Interviewer: The target is the putative septation protein SpoVG from a Clostridiales bacterium, and the binder is an antibody Fv.

Target sequence: MVITDVKVRRINSDSKMKAVVSITIDDMFVVHDIKIIDGINGLFVAMPSRKIGDSDYRDIAHPINSETRSYLQEVIFKAYQEQIAADQEAAEQVDVADEAL

Starting design: VH: EVQLVESGGGLVQPDGSLRLSCAVSGYFFGSRYNYNWIRQAPGKGLEWVASVNAYGKSNYNPSVKGRITISRDDSKNTFYLQMNSLRAEDTAVYYCARTYYGDDPTPFDVWGQGTLVTVSS VL: DIQLTQSPSSLSASVGDRVTITCRASQSLIHSGSNELNWYQQKPGKAPKLLIYAASSLYSGVPSRFSGSGSGTDFTLTISSLQPEDFATYYCQQSRSLPFTFGQGTKVEIK

Predicted starting complex, target first:
Amino acid sequence: MVITDVKVRRINSDSKMKAVVSITIDDMFVVHDIKIIDGINGLFVAMPSRKIGDSDYRDIAHPINSETRSYLQEVIFKAYQEQIAADQEAAEQVDVADEAL
Amino acid sequence: EVQLVESGGGLVQPDGSLRLSCAVSGYFFGSRYNYNWIRQAPGKGLEWVASVNAYGKSNYNPSVKGRITISRDDSKNTFYLQMNSLRAEDTAVYYCARTYYGDDPTPFDVWGQGTLVTVSS
Amino acid sequence: DIQLTQSPSSLSASVGDRVTITCRASQSLIHSGSNELNWYQQKPGKAPKLLIYAASSLYSGVPSRFSGSGSGTDFTLTISSLQPEDFATYYCQQSRSLPFTFGQGTKVEIK
């Protein structure tokens, strides 16, 4: 299994929910609504989940072993950091252009 | 329905070691669930001991730092508390408990029935 | 560490009474606009059960006679009409900061 694309949306840097992410697996399968959450133990990847019954929340899609879980988290966090850096660079370029006008 | 069952409690000598287990029946695989150990000394209140998230990241109460390790085994739907260098003040009922850790507040929503650990001279 | 102080430490009440228990935190429990304060009921020899989370949200399956209120550092658990099954010890607990901490408990006894 290879994650072939990660699409990151930076939703709110001042919220517990930092980003919404989509991943593409083997250029064939997409998982939407993955979140990066700033929990009490630091950042973690929350898989898409739904409420099944009272106090019963289940991931709709998830890794089933530690190696896949670590791989998925590493790829998603890397894409998140790259998106933050890209957004900062774009903001700096806009500021320079405004000063020139 | 999720149920948590503790085991591995018993009588242990000071400076001894013990491993507690918490077996989870029902849904175990959840990126948003943390598993915890909480203890209660006889006639006393509740003390949070340790937690582990779905990614194996753990946190400990400073009161047990360096002597206790929490871990999880996803193949057995079980998590563990390894306790070393046990002291009389570690005598307690040990509960395992689940926390939902999403966007929402994080109470302990499901508890096991507890297992007694007695550290005697 | 955030200290939680409950008041009273114990009380005696009759079936049908209104019972009020307070919890005071050593610092604010607000995190991202939500109060990270929870209430639990514990009977002798049993595990705690969640009653109230986020200061005022009633947990699924908990009778509506239980309610929670308060914000910041001062919180209250209220039982509007005490029932025989409500004689227990009640704990507040904060999830704002590690280590998670509990109040010392409030024992509600039969008068």

How does this design sit on the target?

Designer: Mostly through its heavy chain. I mark antibody residues H: or L:, numbered sequentially along each chain, and leave target residues unprefixed. CDR-H1 lies against A46, M47 and the Y57 to D59 stretch of strand. CDR-H2 reaches N41, F44, V45 and the helical R69 and Q73, while CDR-H3 meets Y57, G39, I40 and F44. The light chain touches K16, I40 and D54. All structures and outcomes here are computed, and none is an experimental measurement.

Interviewer: What does H:Y101D do in CDR-H3?

Designer: It comes out ahead in the prediction. Tyrosine rests against G39, I40 and F44. Aspartate keeps those contacts and adds a hydrogen bond to the I40 backbone, although H:R98 loses its bond to S55. A compact hydrogen-bond acceptor seems to suit this target loop. The design becomes the parent sequence, the one further swaps are made on and compared with.

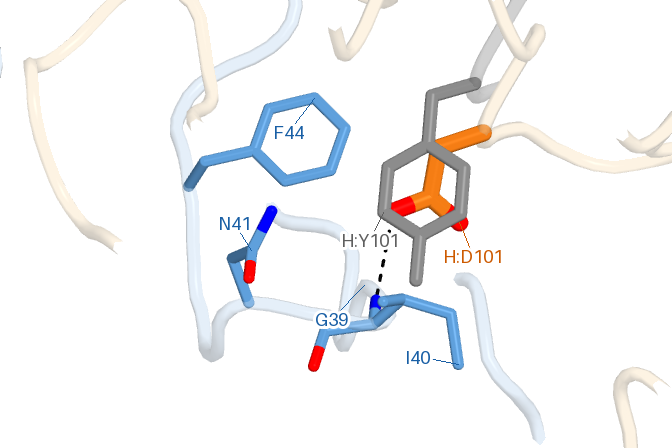
H:Y101D beside G39, I40, N41 and F44, with the old side chain gray, the new one orange and target residues blue. Throughout, dashed lines are the polar contacts of just the one model drawn; the discussion ignores those that don't recur across predictions.

Interviewer: And H:Y100R, next door?

Designer: The modelled interaction gets stronger, and the swap is kept. Either side chain lies against Y57, but with arginine, nearby H:R98 gains a salt bridge to D56. The benefit may therefore be indirect, though other contacts are lost, including a backbone hydrogen bond from H:A54 to R69.

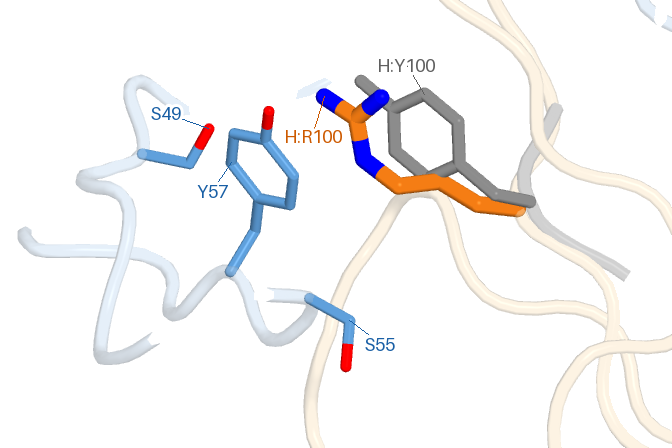
H:Y100R with target residues S49, S55 and Y57.

Interviewer: How does H:S31G in CDR-H1 fare?

Designer: It is predicted to be harmful, so serine stays. Serine nestles against A46 and M47 and hydrogen-bonds to D59 and the M47 backbone. Glycine retains only the bond from its own backbone to D59. Having no side chain may leave this spot underfilled or make the loop too flexible.

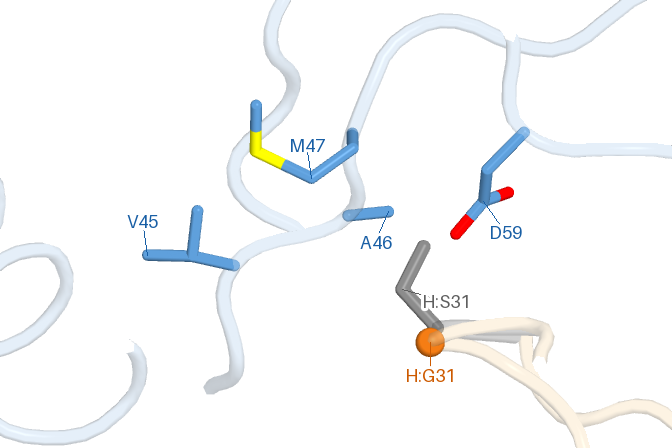
H:S31G with target residues V45, A46, M47 and D59.

Interviewer: What about H:A54I in CDR-H2?

Designer: That design comes out ahead in the prediction and becomes the parent sequence. Alanine hardly reaches R69 on the target helix, whereas isoleucine settles against it. Arginine has a long hydrocarbon stem, which probably offers the larger nonpolar side chain a useful surface.

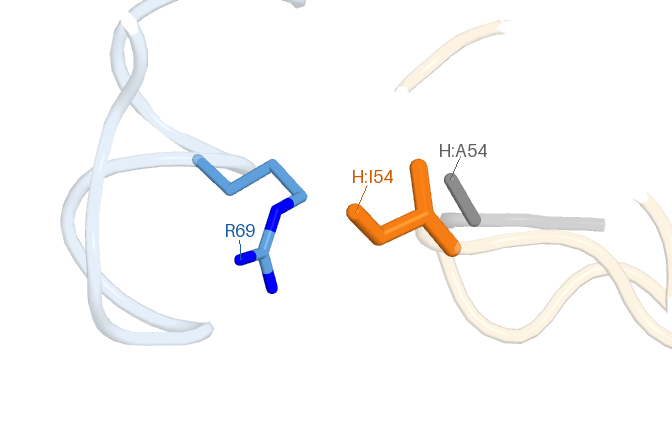
H:A54I with target residue R69.

Interviewer: Does H:N34Q in CDR-H1 change anything?

Designer: The prediction is about level, and asparagine stays. It only grazes I40 and N41, while the longer glutamine hydrogen-bonds to N41. Other contacts appear too, but H:K57 stops leaning on N41. An added hydrogen bond need not bring a net gain, since polar groups give up water to form it.

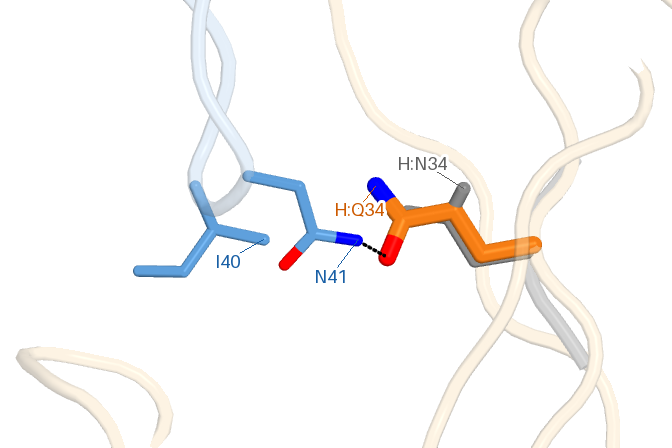
H:N34Q with target residues I40 and N41.

Interviewer: And L:S97D, in CDR-L3?

Designer: It is predicted to be harmless, but brings no gain and is not kept. Serine just brushes I40, and aspartate makes no lasting contact with the target. The position seems too peripheral for the new charge to matter.

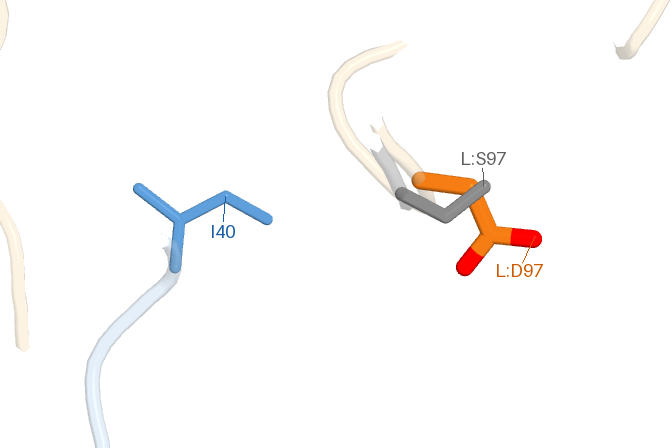
L:S97D with target residue I40.

Interviewer: What happens with H:G30L in CDR-H1?

Designer: The modelled interaction gets weaker, so glycine remains. It scarcely meets D59, while leucine reaches R58. However, H:Y27 loses its hydrogen bond to the D59 backbone and picks up contacts with H62. The extra bulk may rearrange the loop at a cost the new contacts do not repay.

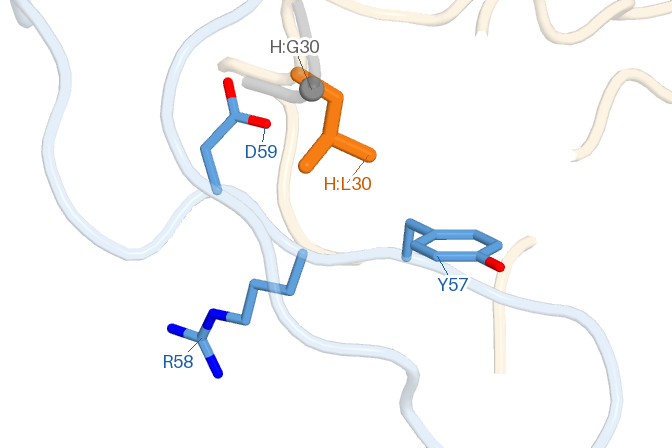
H:G30L with target residues Y57, R58 and D59.

Interviewer: How about H:R32G in the same loop?

Designer: It comes out behind in the prediction and is dropped. Arginine sits near the like-charged K35, but it also covers F44 and A46. Glycine removes that repulsion and keeps only a faint touch on F44. I infer that the packing is worth more than relief from the charge.

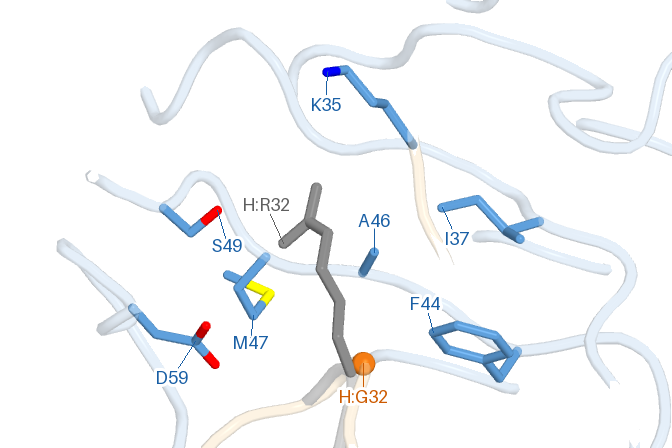
H:R32G with target residues including K35, F44 and A46.

Interviewer: What does H:Y27Q, earlier in CDR-H1, do?

Designer: This swap is predicted to be harmful, and tyrosine stays. Tyrosine lies against R58 and hydrogen-bonds to the D59 backbone. Glutamine trades these for a bond to the Y57 backbone. A flexible amide is probably a poor substitute for a broad ring beside arginine.

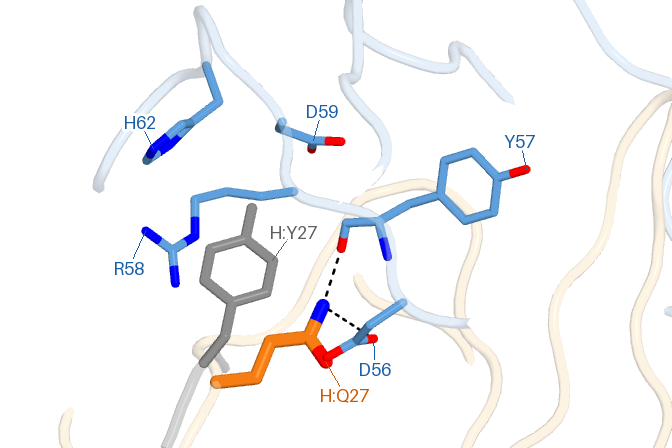
H:Y27Q with target residues including Y57, R58 and D59.

Interviewer: And H:S31D?

Designer: The design falls behind the parent sequence in the prediction. Aspartate preserves the A46 contact and the bonds involving backbone, but where serine's side chain bonds to D59, it brings a second negative charge. Repulsion is a plausible cause. H:Y27 also lets go of R58 and D59, and framework residue H:D74 loses its salt bridge to R69.

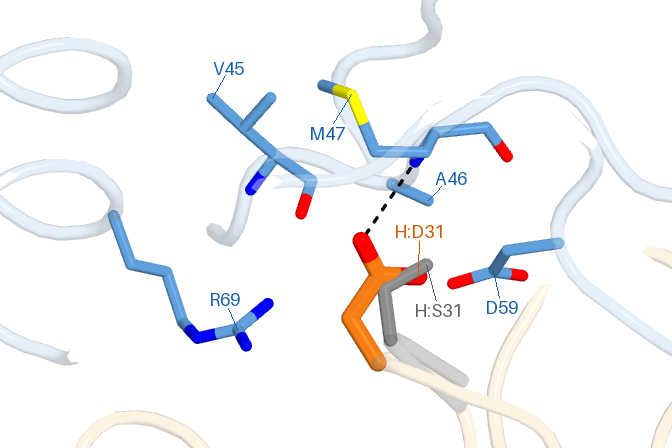
H:S31D with target residues including A46, M47 and D59.

Interviewer: What if H:R100Y restores the original tyrosine?

Designer: The modelled interaction gets weaker, so arginine holds its place. Both again rest on Y57, and that contact does not explain the difference. Elsewhere, some hydrogen bonds appear, but L:E36 loses its salt bridge to K16 and L:S60 its bond to D54. This position may influence how the whole Fv sits.

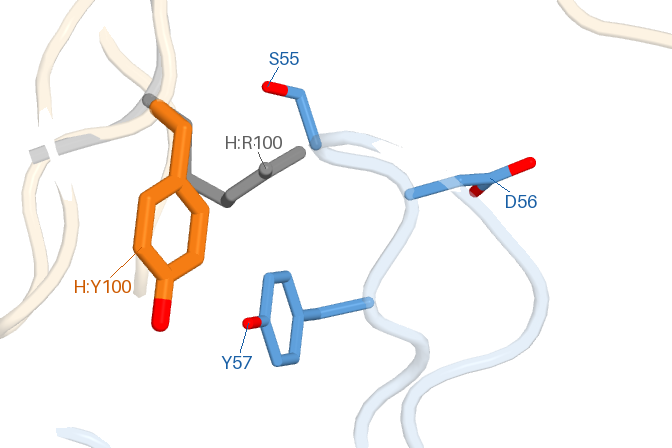
H:R100Y with target residues S55, D56 and Y57.

Interviewer: How does H:Y33R in CDR-H1 turn out?

Designer: Far behind in the prediction. Tyrosine hydrogen-bonds to the Y57 backbone, whereas arginine forms a salt bridge with D56, and H:S51 loses its bond to N41. Pairing opposite charges apparently cannot replace the fit of tyrosine against this strand. The parent sequence stands.

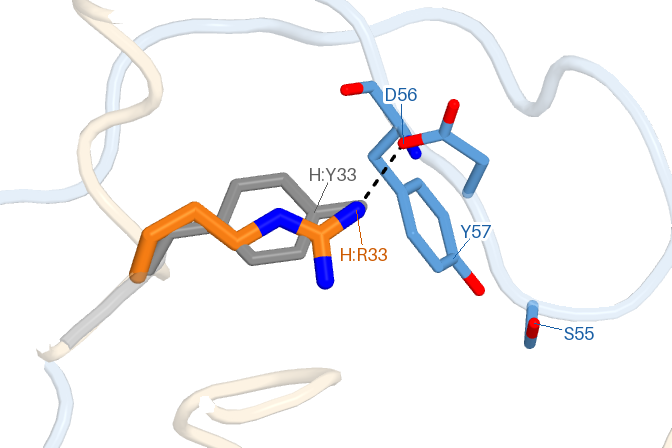
H:Y33R with target residues S55, D56 and Y57.

Interviewer: Back in CDR-H3, what about H:D101H?

Designer: It is predicted to be very harmful and is discarded. Aspartate fits against G39 and F44 while bonding to the I40 backbone. With histidine, the antibody cannot be placed reliably on the target, so there are no trustworthy new contacts to explain the result.

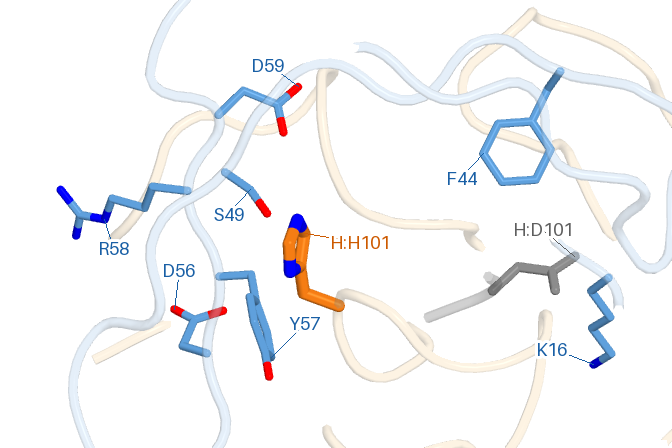
H:D101H laid onto the parent sequence's pose, with target residues including K16, F44 and Y57.

Interviewer: And H:D101W?

Designer: The modelled interaction gets much weaker, so aspartate stays. Tryptophan presses on I40 and F44 but lacks the G39 contact and the I40 backbone bond. Tyrosine, histidine and tryptophan all trail aspartate, suggesting that this site prefers a small, negatively charged acceptor to a ring.

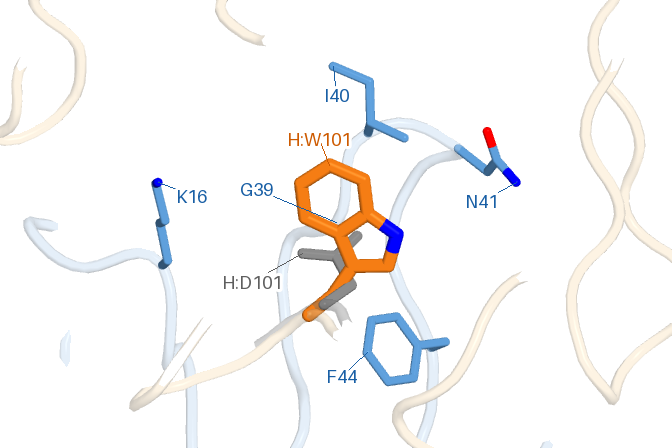
H:D101W with target residues including G39, I40 and F44.

Interviewer: What comes of H:Y27G?

Designer: It comes out behind in the prediction and is not kept. Tyrosine's hold on R58 and D59 disappears, and glycine forms nothing stable in its place. H:F29 gains a backbone bond to D59 and contact with H62, apparently too little to compensate. As with glutamine, the ring seems to be missed.

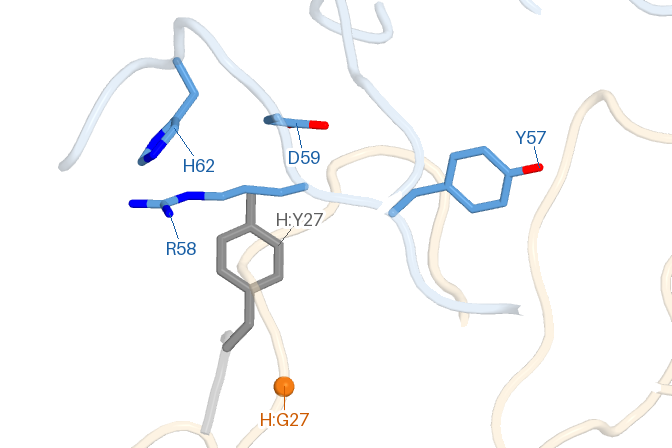
H:Y27G with target residues Y57, R58, D59 and H62.

Interviewer: How does H:S31L compare with the parent sequence?

Designer: The prediction puts it far behind. Leucine touches A46 and M47 and keeps its backbone bond to D59, but cannot make serine's side-chain bonds. H:Y55 also loses its packing against V45, and L:L98 against I40. Leucine is probably too large to fit without disturbing other contacts.

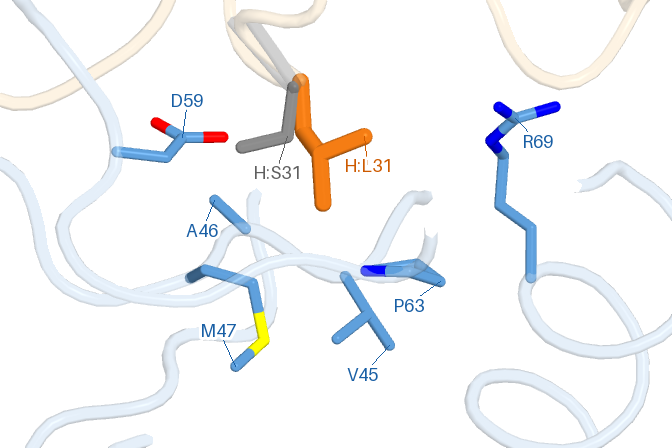
H:S31L with target residues including V45, A46, M47 and D59.

Interviewer: What about H:Y55R in CDR-H2?

Designer: The modelled interaction becomes far weaker, and tyrosine is retained. It spans strand residues F44 and V45 and helix residues R69 and Q73, and hydrogen-bonds to the V45 backbone. Arginine keeps only F44. It likely fills this space poorly, and its charge may be unwelcome near R69.

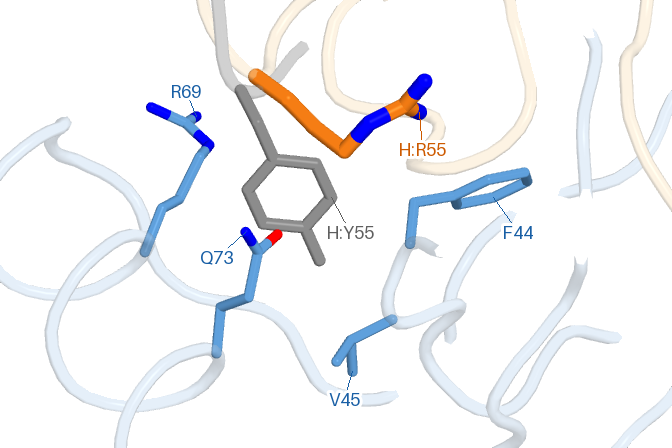
H:Y55R with target residues F44, V45, R69 and Q73.

Interviewer: And H:S31A?

Designer: It is predicted to be harmless, with no advantage, so the parent sequence is unchanged. Like glycine, alanine loses the A46 contact and serine's side-chain bonds, keeping only the backbone bond to D59. Their contacts do not explain why alanine fares better. Still, the hydroxyl looks dispensable, and a small, uncharged side chain may be what matters.

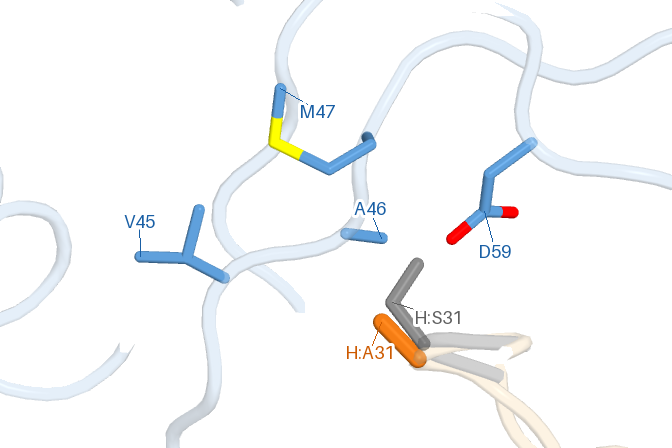
H:S31A with target residues V45, A46, M47 and D59.

Interviewer: Which design is best overall?

Designer: The one carrying H:A54I/H:Y100R/H:Y101D. It comes out far ahead of the starting design in the prediction, and its interface is modelled with confidence.

Final design: VH: EVQLVESGGGLVQPDGSLRLSCAVSGYFFGSRYNYNWIRQAPGKGLEWVASVNIYGKSNYNPSVKGRITISRDDSKNTFYLQMNSLRAEDTAVYYCARTRDGDDPTPFDVWGQGTLVTVSS VL: DIQLTQSPSSLSASVGDRVTITCRASQSLIHSGSNELNWYQQKPGKAPKLLIYAASSLYSGVPSRFSGSGSGTDFTLTISSLQPEDFATYYCQQSRSLPFTFGQGTKVEIK

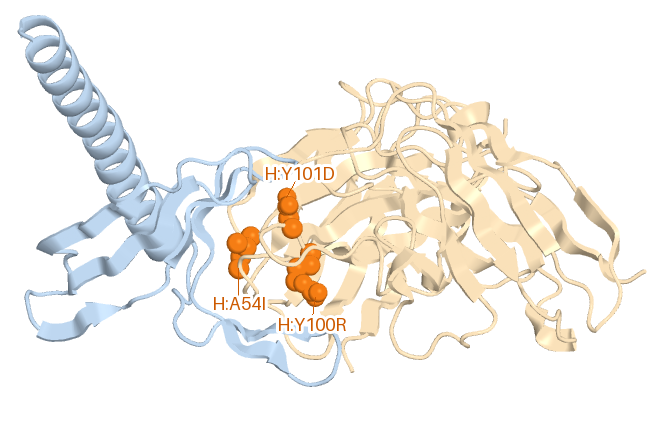
The final complex, with the target pale blue, the binder pale orange and the H:A54I/H:Y100R/H:Y101D side chains as orange spheres.

Interviewer: So what does this target want from a binder?

Designer: The predictions favor tyrosines that hydrogen-bond to the backbone of the target's strands: H:Y27 at D59, H:Y33 at Y57 and H:Y55 at V45. They also favor aspartate at H:101 against the loop around I40, nonpolar isoleucine at H:54 against R69, and arginine over tyrosine at H:100 beside Y57. H:31 does best with serine or alanine, H:30 prefers glycine to leucine, and H:32 benefits from a side chain that reaches F44 and A46. The light chain adds contacts at K16 and I40, though the residues making them are untested.

The things to avoid, by these predictions, are rings at H:101, bulk or negative charge at H:31, glycine at H:27, H:31 or H:32, and arginine in place of H:Y33 or H:Y55. A new salt bridge or hydrogen bond has to be weighed against the fit it displaces.